Side-chain replacements in a minibinder against RimP

The target is ribosome maturation factor RimP from Cytophaga.

Target sequence: MSKQELEIKTYVSDLLQERAELFLVDIAFSGTHSRRKILVILDKDSGILIDECGEFSRALGNLIEENNLFGDNAYVLEVSSPGMDRPLLVSRQYKRRIGNTLSFLLNDGTQFDAVLESVSEEGVVVMPAPQKVKKSNKKEAVVDVAIEPRKLRFEEIKKCNLIVSFK

Starting binder: QILLDDAPDLDISIETSKGRIQSPTAKYIDKDGRIFVKGTITSDDKIYRAILEIDKKGRIRRAIYIFL

This is the structural model for those sequences.
């Protein structure tokens, strides 16, 4: 991690301390050393607004310029909300999704959908979605499918996405 | 910021990391002479509102995206 990347992460952290309603979803660096690209993905529990991204972008840009971080080299600063198709990356994103159905891909390759019941520091508790697992047998339909809570540690989760359901 | 509605004369082919701006709705210049383009990007069934700060050659310096 370059010195510039570390300093930018520090600026982002400092700015977020003054903006408690906002949280960092992701920060990424790309581009060449002569034209760096900085991507900051932010959110807010109620959904981040464009004016909030704009204010943050100006504040971060001012810090970069005041400290002459890139000298005469060009850079691109992108500040964005997360897209609905983007995986959940931080625990705070999970908390606002309690009650929603999520699609899970585990590190062992297992995939399933489940309703998010609770979030902790180490993981989540989910309730497997009522699966239309229809095969040759209906015996399980009689058992009143005992859908039991399942604990997942964040380290077991390779990818997790929100499932949007229509009615 | 001063908002200038100069959309008819704005024929900027702007590629962003989220796609091309298809329907710019506004261009404005702030008090420091920085040029901004506000518009909508549609790509792969995703829609973003975008505000771009561009240089005089139409290259992006800063970008703000909000998923709609």
């Amino acid at each position: 991690m370059s010195k510039q990347e570390l300093e930018i992460k520090t600026y982002v952290s400092d700015l977020l301390q003054e903006r408690a309603e906002l949280f960092l979803v992701d920060i990424a660096f790309s581009g060449t050393h002569s034209r760096r690209k900085i991507l900051v993905i932010l959110d807010k529990d109620s959904g981040i607004l464009i004016d909030e991204c704009g204010e943050f972008s100006r504040a971060l840009g001012n810090l970069i310029e005041e400290n002459n971080l890139f000298g005469d080299n060009a850079y691109v600063l992108e500040v964005s909300s997360p897209g609905m198709d983007r995986p959940l990356l931080v625990s705070r994103q999970y908390k606002r999704r309690i009650g929603n159905t999520l699609s899970f891909l585990l590190n062992d390759g297992t995939q399933f959908d489940a309703v998010l019941e609770s979030v902790s520091e180490e993981g989540v508790v989910v309730m497997p979605a009522p699966q239309k697992v229809k095969k040759s047998n209906k015996k399980e339909a009689v058992v009143d499918v005992a859908i039991e809570p399942r604990k997942l540690r964040f380290e077991e989760i390779k990818k997790c996405n929100l499932i949007v359901s229509f009615k | 910021q001063i908002l200038l509605d100069d959309a008819p004369d704005l024929d900027i082919s702007i590629e962003t990391s989220k796609g091309r701006i298809q329907s710019p709705t506004a261009k404005y210049i702030d008090k420091d002479g920085r040029i901004f383009v506000k518009g909508t990007i549609t790509s792969d069934d995703k829609i973003y509102r975008a505000i771009l700060e561009i240089d005089k050659k139409g290259r992006i310096r800063r970008a703000i995206y909000i998923f709609l």

All structures and binding effects here are computed rather than measured, and could be mistaken.

1. K46S+I60L is predicted to bind more strongly than the starting binder. On the binder's fourth strand, K46 forms a salt bridge with target D85, whereas S46 hydrogen-bonds to D85 and to the backbone of target M84. Loop position 60 keeps its backbone hydrogen bond to target R35, and leucine adds contact with target V76 and E78. Binder Y48 also gains a hydrogen bond to the backbone of target G83, although a few contacts elsewhere are lost. Either replacement could be responsible. This variant becomes the reference, the design that subsequent variants are built on and compared with.

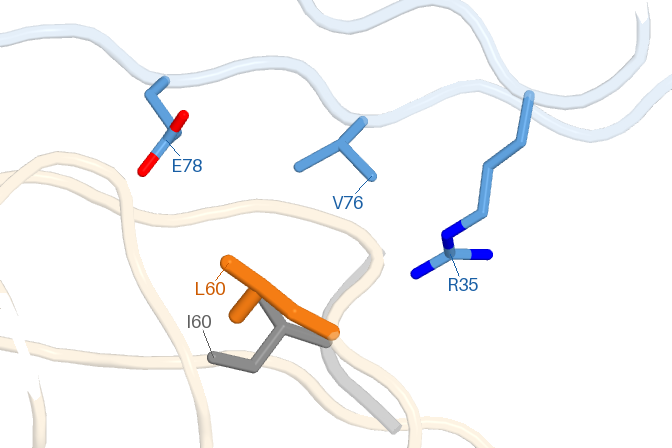
I60L beside target R35, V76 and E78, with the old side chain gray, the new one orange and target residues blue. Throughout, dashed lines are the polar contacts of just the one model drawn; some don't hold up in repeat predictions, and the text doesn't count them.

2. With R61L, predicted binding worsens sharply. R61, on the binder's fifth strand, pairs with target L77 through backbone hydrogen bonding, while the leucine variant cannot be placed reliably on the target. Leucine has the same backbone groups to offer, so the contacts do not explain the loss. R61 stays.

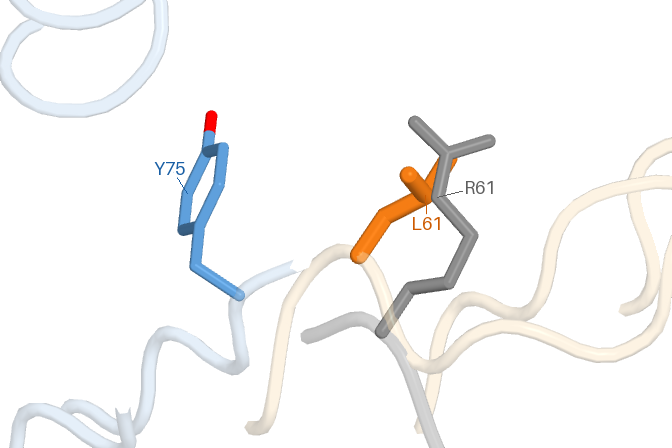
R61L near target Y75, with the variant laid onto the earlier design's pose.

3. L60I seems to diminish affinity in the model. L60 rests against target V76 and E78, and restoring isoleucine leaves the binding mode uncertain. The two side chains are isomers, but isoleucine branches next to the backbone and leucine one carbon farther out, which probably suits this surface better. This reversal isolates half of the first variant and shows that leucine matters when S46 is present. The reference keeps L60.

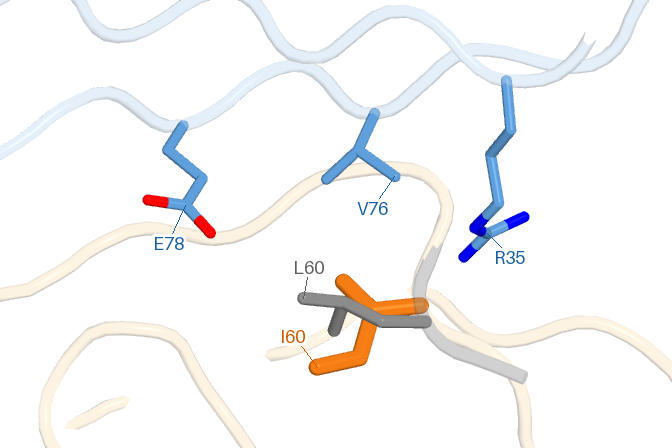
L60I beside target R35, V76 and E78.

4. The A63G variant is predicted to bind far more strongly than the reference. Position 63 lies on the binder's fifth strand, and both alanine and glycine make backbone hydrogen bonds with target L77 and V79. No new contact accounts for the gain. Glycine usually costs a strand some stability, but here removing the methyl group may let the paired strands settle together more comfortably. An unfavorable approach between binder R59 and target R35 also disappears, as does binder I66's contact with target C53. This is the new reference.

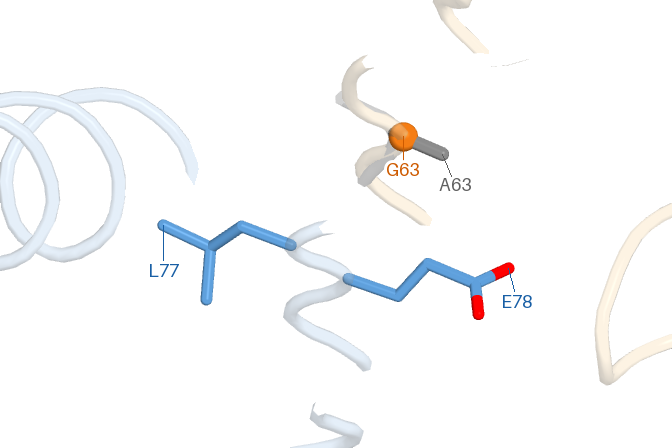
A63G beside target L77 and E78.

5. For S46D+R61N, computed binding worsens. In the current reference, binder S46 only grazes target M84 and D85, and aspartate puts a negative charge close to the already negative D85. Binder Y48 also loses its packing against target G83, while N61 preserves the backbone pairing with target L77. Charge repulsion is a plausible cause, though the replacements are not separated. Neither is kept.

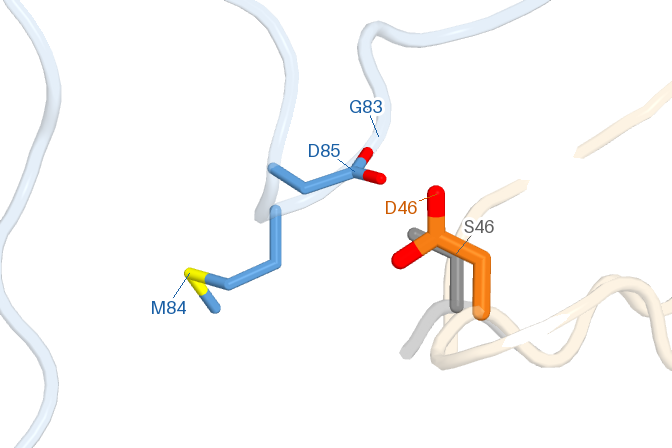
S46D beside target G83, M84 and D85.

6. S17N+S46R+R49I+L60D is expected to diminish affinity greatly. In the reference, binder loop residue S17 hydrogen-bonds to target E78, S46 sits near target D85, R49 on the fourth strand touches target I50, and L60 covers target V76 and E78. The variant has no dependable docked position to compare with these. Aspartate at 60 would remove a hydrophobic contact and bring negative charge toward E78, making it one suspect among the four. The reference stands.

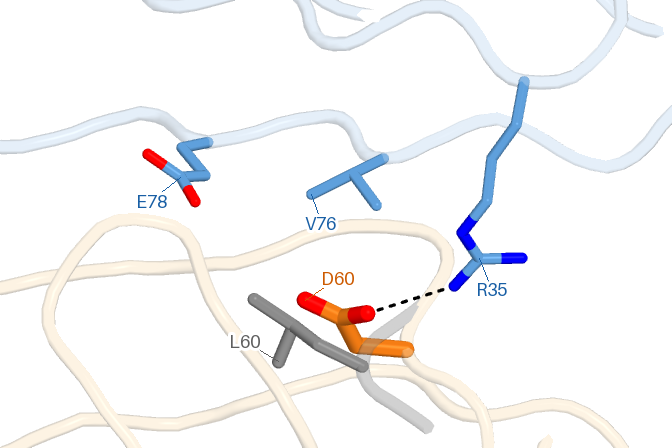
L60D beside target R35, V76 and E78.

7. Modelled binding of R49K+R59N+R62E+I66K is far weaker than that of the reference. Binder R49 contacts target I50, while R59 and R62 only brush the target. I66, on the fifth strand, nestles against target I48, L49 and I50. How the variant docks is unresolved, but a charged lysine would be a poor match for that hydrophobic patch. The other replacements may contribute too, and all are discarded.

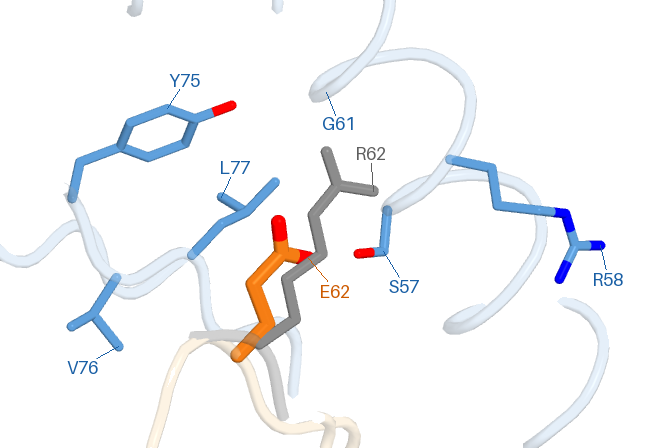
R62E near target S57, R58, G61, Y75, V76 and L77, with the variant laid onto the earlier design's pose.

8. With I51M+R59Y+L60D+R62I, predicted binding worsens sharply. Binder I51, on the fourth strand, normally lies against target I50, L60 lies against target V76 and E78, and the two arginines are peripheral. Again no trustworthy complex emerges. L60D is shared with variant 6, which strengthens the suspicion against it without isolating it. Nothing carries forward.

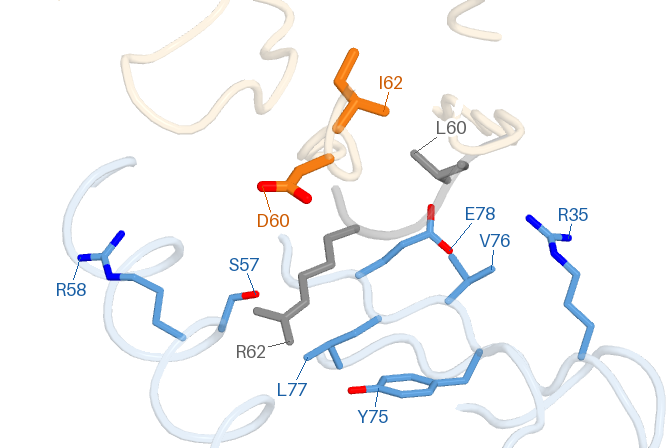
L60D and R62I near target R35, S57, R58, Y75, V76, L77 and E78, with the variant laid onto the earlier design's pose.

9. K18L+R61Y+I64V+F67L seems to leave predicted affinity intact. L18 removes a positive charge from a binder loop near target R86. Along the fifth strand, Y61 still pairs with target L77, and the shorter V64 still touches target I50 and C53 but no longer G54. L67 reproduces phenylalanine's backbone bond to target S81 and its contact with target G83 and M84, so an aromatic ring appears unnecessary there. Small gains and losses could be cancelling, and the reference is unchanged.

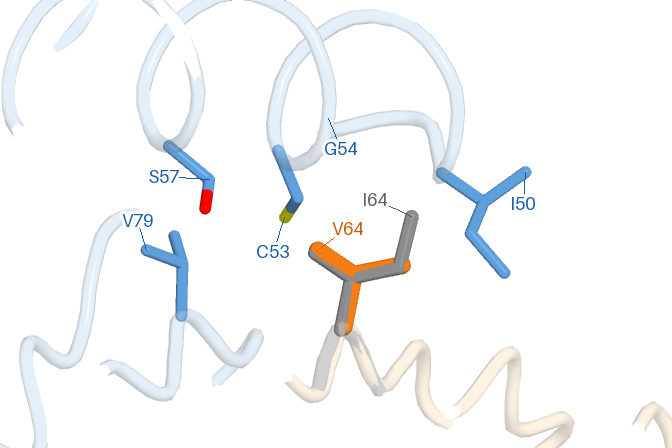
I64V beside target I50, C53, G54, S57 and V79.

10. The D45L+R49H variant is computed to bind on par with the reference. Binder loop residue D45 has no lasting contact with the target, whereas leucine reaches target D85. H49 touches target I50 just as arginine does. Setting a hydrophobic side chain against a charged one probably offers little, so an extra contact need not be an improvement. Neither replacement is adopted.

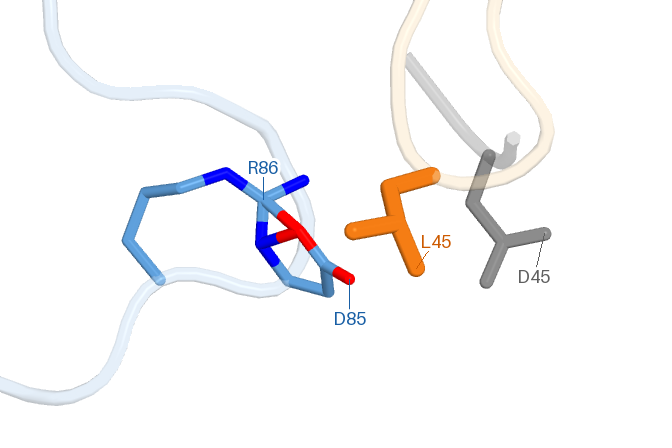
D45L near target D85 and R86.

11. For K18L+R59E+R61V+L68Q, predicted binding improves. L18 again removes the like charge near target R86. E59 puts a negative charge near target R35, although it makes only glancing contact, as arginine did. V61 maintains the backbone pairing with target L77, and valine generally favors strands. Binder position 68, at the chain's end, has no steady contact either way. Binder Y65 also regains a backbone hydrogen bond to target S80. Less positive charge near the target's arginines may help, but no single replacement can be credited, and K18L was also part of the neutral variant 9. All four enter the reference.

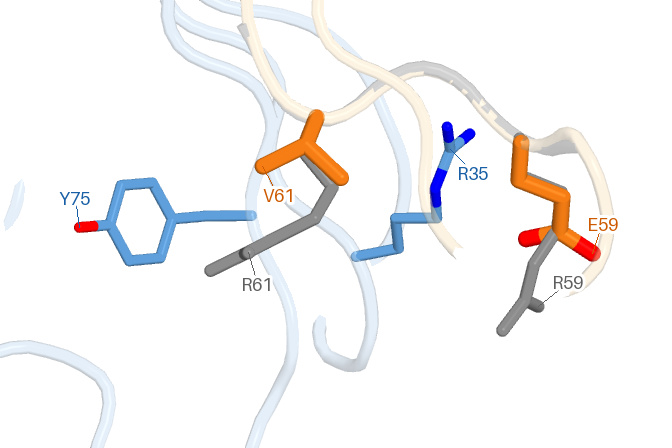
R61V and R59E near target R35 and Y75.

12. G63S appears to diminish affinity in the prediction. Serine keeps the backbone bonds to target L77 and V79, and binder R62 gains contact with L77, but binder Y65 loses its backbone bond to target S80. Glycine now outperforms both alanine and serine, suggesting that even a small side chain disturbs the fit between the strands. G63 stays.

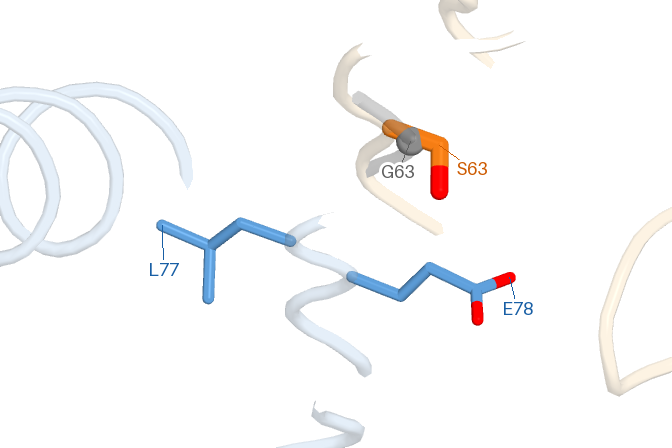
G63S beside target L77 and E78.

13. L60N is predicted to bind far more weakly than the reference. Leucine supplies contact with target V76 and E78 alongside its backbone bond to target R35, and with asparagine the model cannot settle on a complex. Asparagine branches at the same carbon as leucine but is polar and uncharged, so charge repulsion is not needed to spoil this position. Taken with the isoleucine result, this suggests that both hydrophobicity and shape count. L60 is retained.

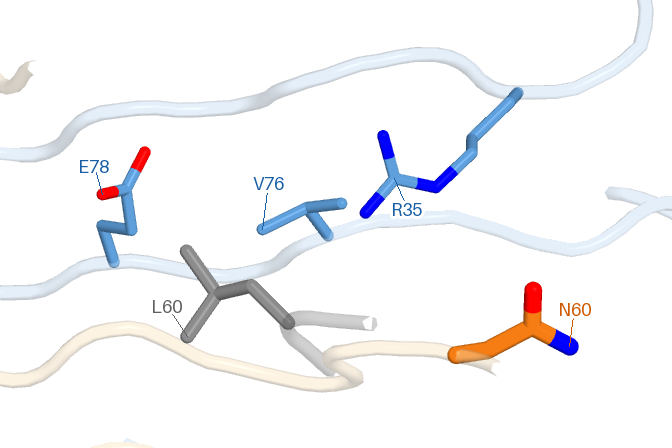
L60N near target R35, V76 and E78, with the variant laid onto the earlier design's pose.

14. With Y48W+I64A, predicted binding holds. On the binder's fourth strand, tryptophan gives up tyrosine's hydrogen bond to the backbone of target G83 but spreads across target P82 as well as G83. A64 retains only target C53 from isoleucine's contacts with I50, C53 and G54. Binder R62 picks up target S57, while binder S46 and Y65 lose hydrogen bonds to target D85 and S80, respectively. The larger ring may offset the losses, or both positions may simply be tolerant. The reference stays as it is.

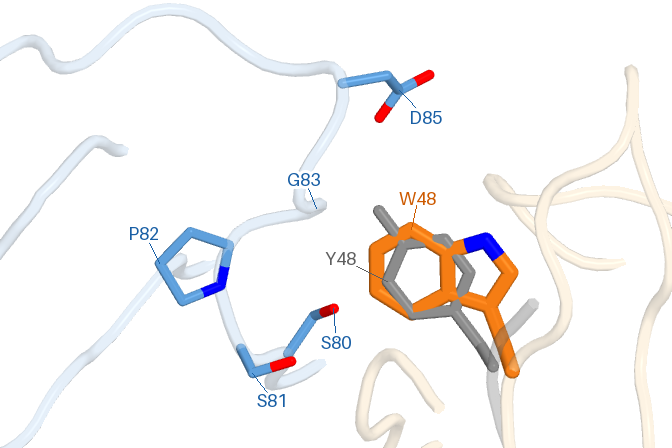
Y48W beside target S80, S81, P82, G83 and D85.

15. E59H+Y65F seems to diminish modelled affinity. On the binder's fifth strand, phenylalanine preserves Y65's backbone bonds and its ring contact with target E78 and S80, but lacks the hydroxyl that hydrogen-bonds to E78. H59 remains at the fringe of target R35, without glutamate's complementary charge. The missing hydrogen bond is the clearest difference, though either replacement could be responsible. Both are dropped.

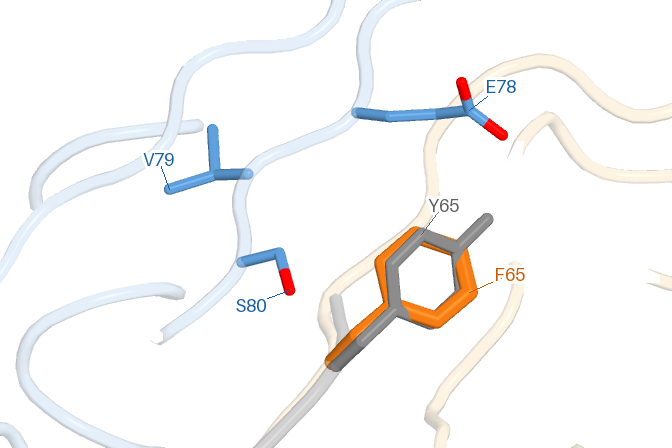
Y65F beside target E78, V79 and S80.

16. The A7L variant has predicted binding on par with the reference. Neither alanine nor leucine at this binder loop position makes steady contact with the target, which fits the lack of an effect. A7 is kept.

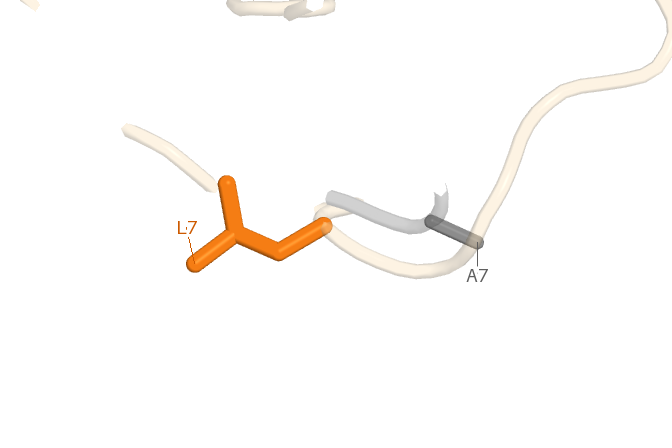
A7L, with the old binder laid onto the new pose and no target residue close enough to be drawn.

The best design overall is variant 11, carrying K18L+K46S+R59E+I60L+R61V+A63G+L68Q. It is predicted to bind far better than the starting binder, with a confidently modelled interface.

Final binder: QILLDDAPDLDISIETSLGRIQSPTAKYIDKDGRIFVKGTITSDDSIYRAILEIDKKGELVRGIYIFQ

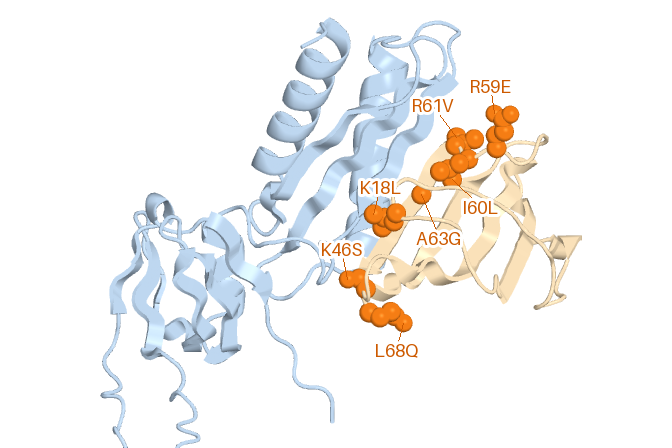
The whole final complex, with the target pale blue, the binder pale orange and side chains that differ from the start shown as orange spheres.

The predictions favor a binder that pairs a strand with this target's own. Binder positions 61, 63, 65 and 67 supply backbone hydrogen bonds along target L77 to S81. The clearest side-chain preferences are glycine at binder 63, where alanine and serine do worse, and leucine at binder 60 against target V76 and E78, where isoleucine and asparagine do worse and aspartate is suspect.

With less certainty, the predictions favor hydrogen-bonding partners for target E78, here binder Y65 and S17, and a small, uncharged polar residue at binder 46 near target D85. Hydrophobic residues at binder 51, 64 and 66 cover the patch around target I48, L49, I50 and C53, with some freedom of size at 64. An aromatic residue at binder 48 and phenylalanine or leucine at 67 suit the target loop around G83. Valine works at binder 61, although the unexplained result with leucine means that position is not freely interchangeable. The changes most worth avoiding are a side chain at 63, polarity at 60 and, on the evidence of combined variants, charge at 66 or like charges beside target D85, R35 and R86.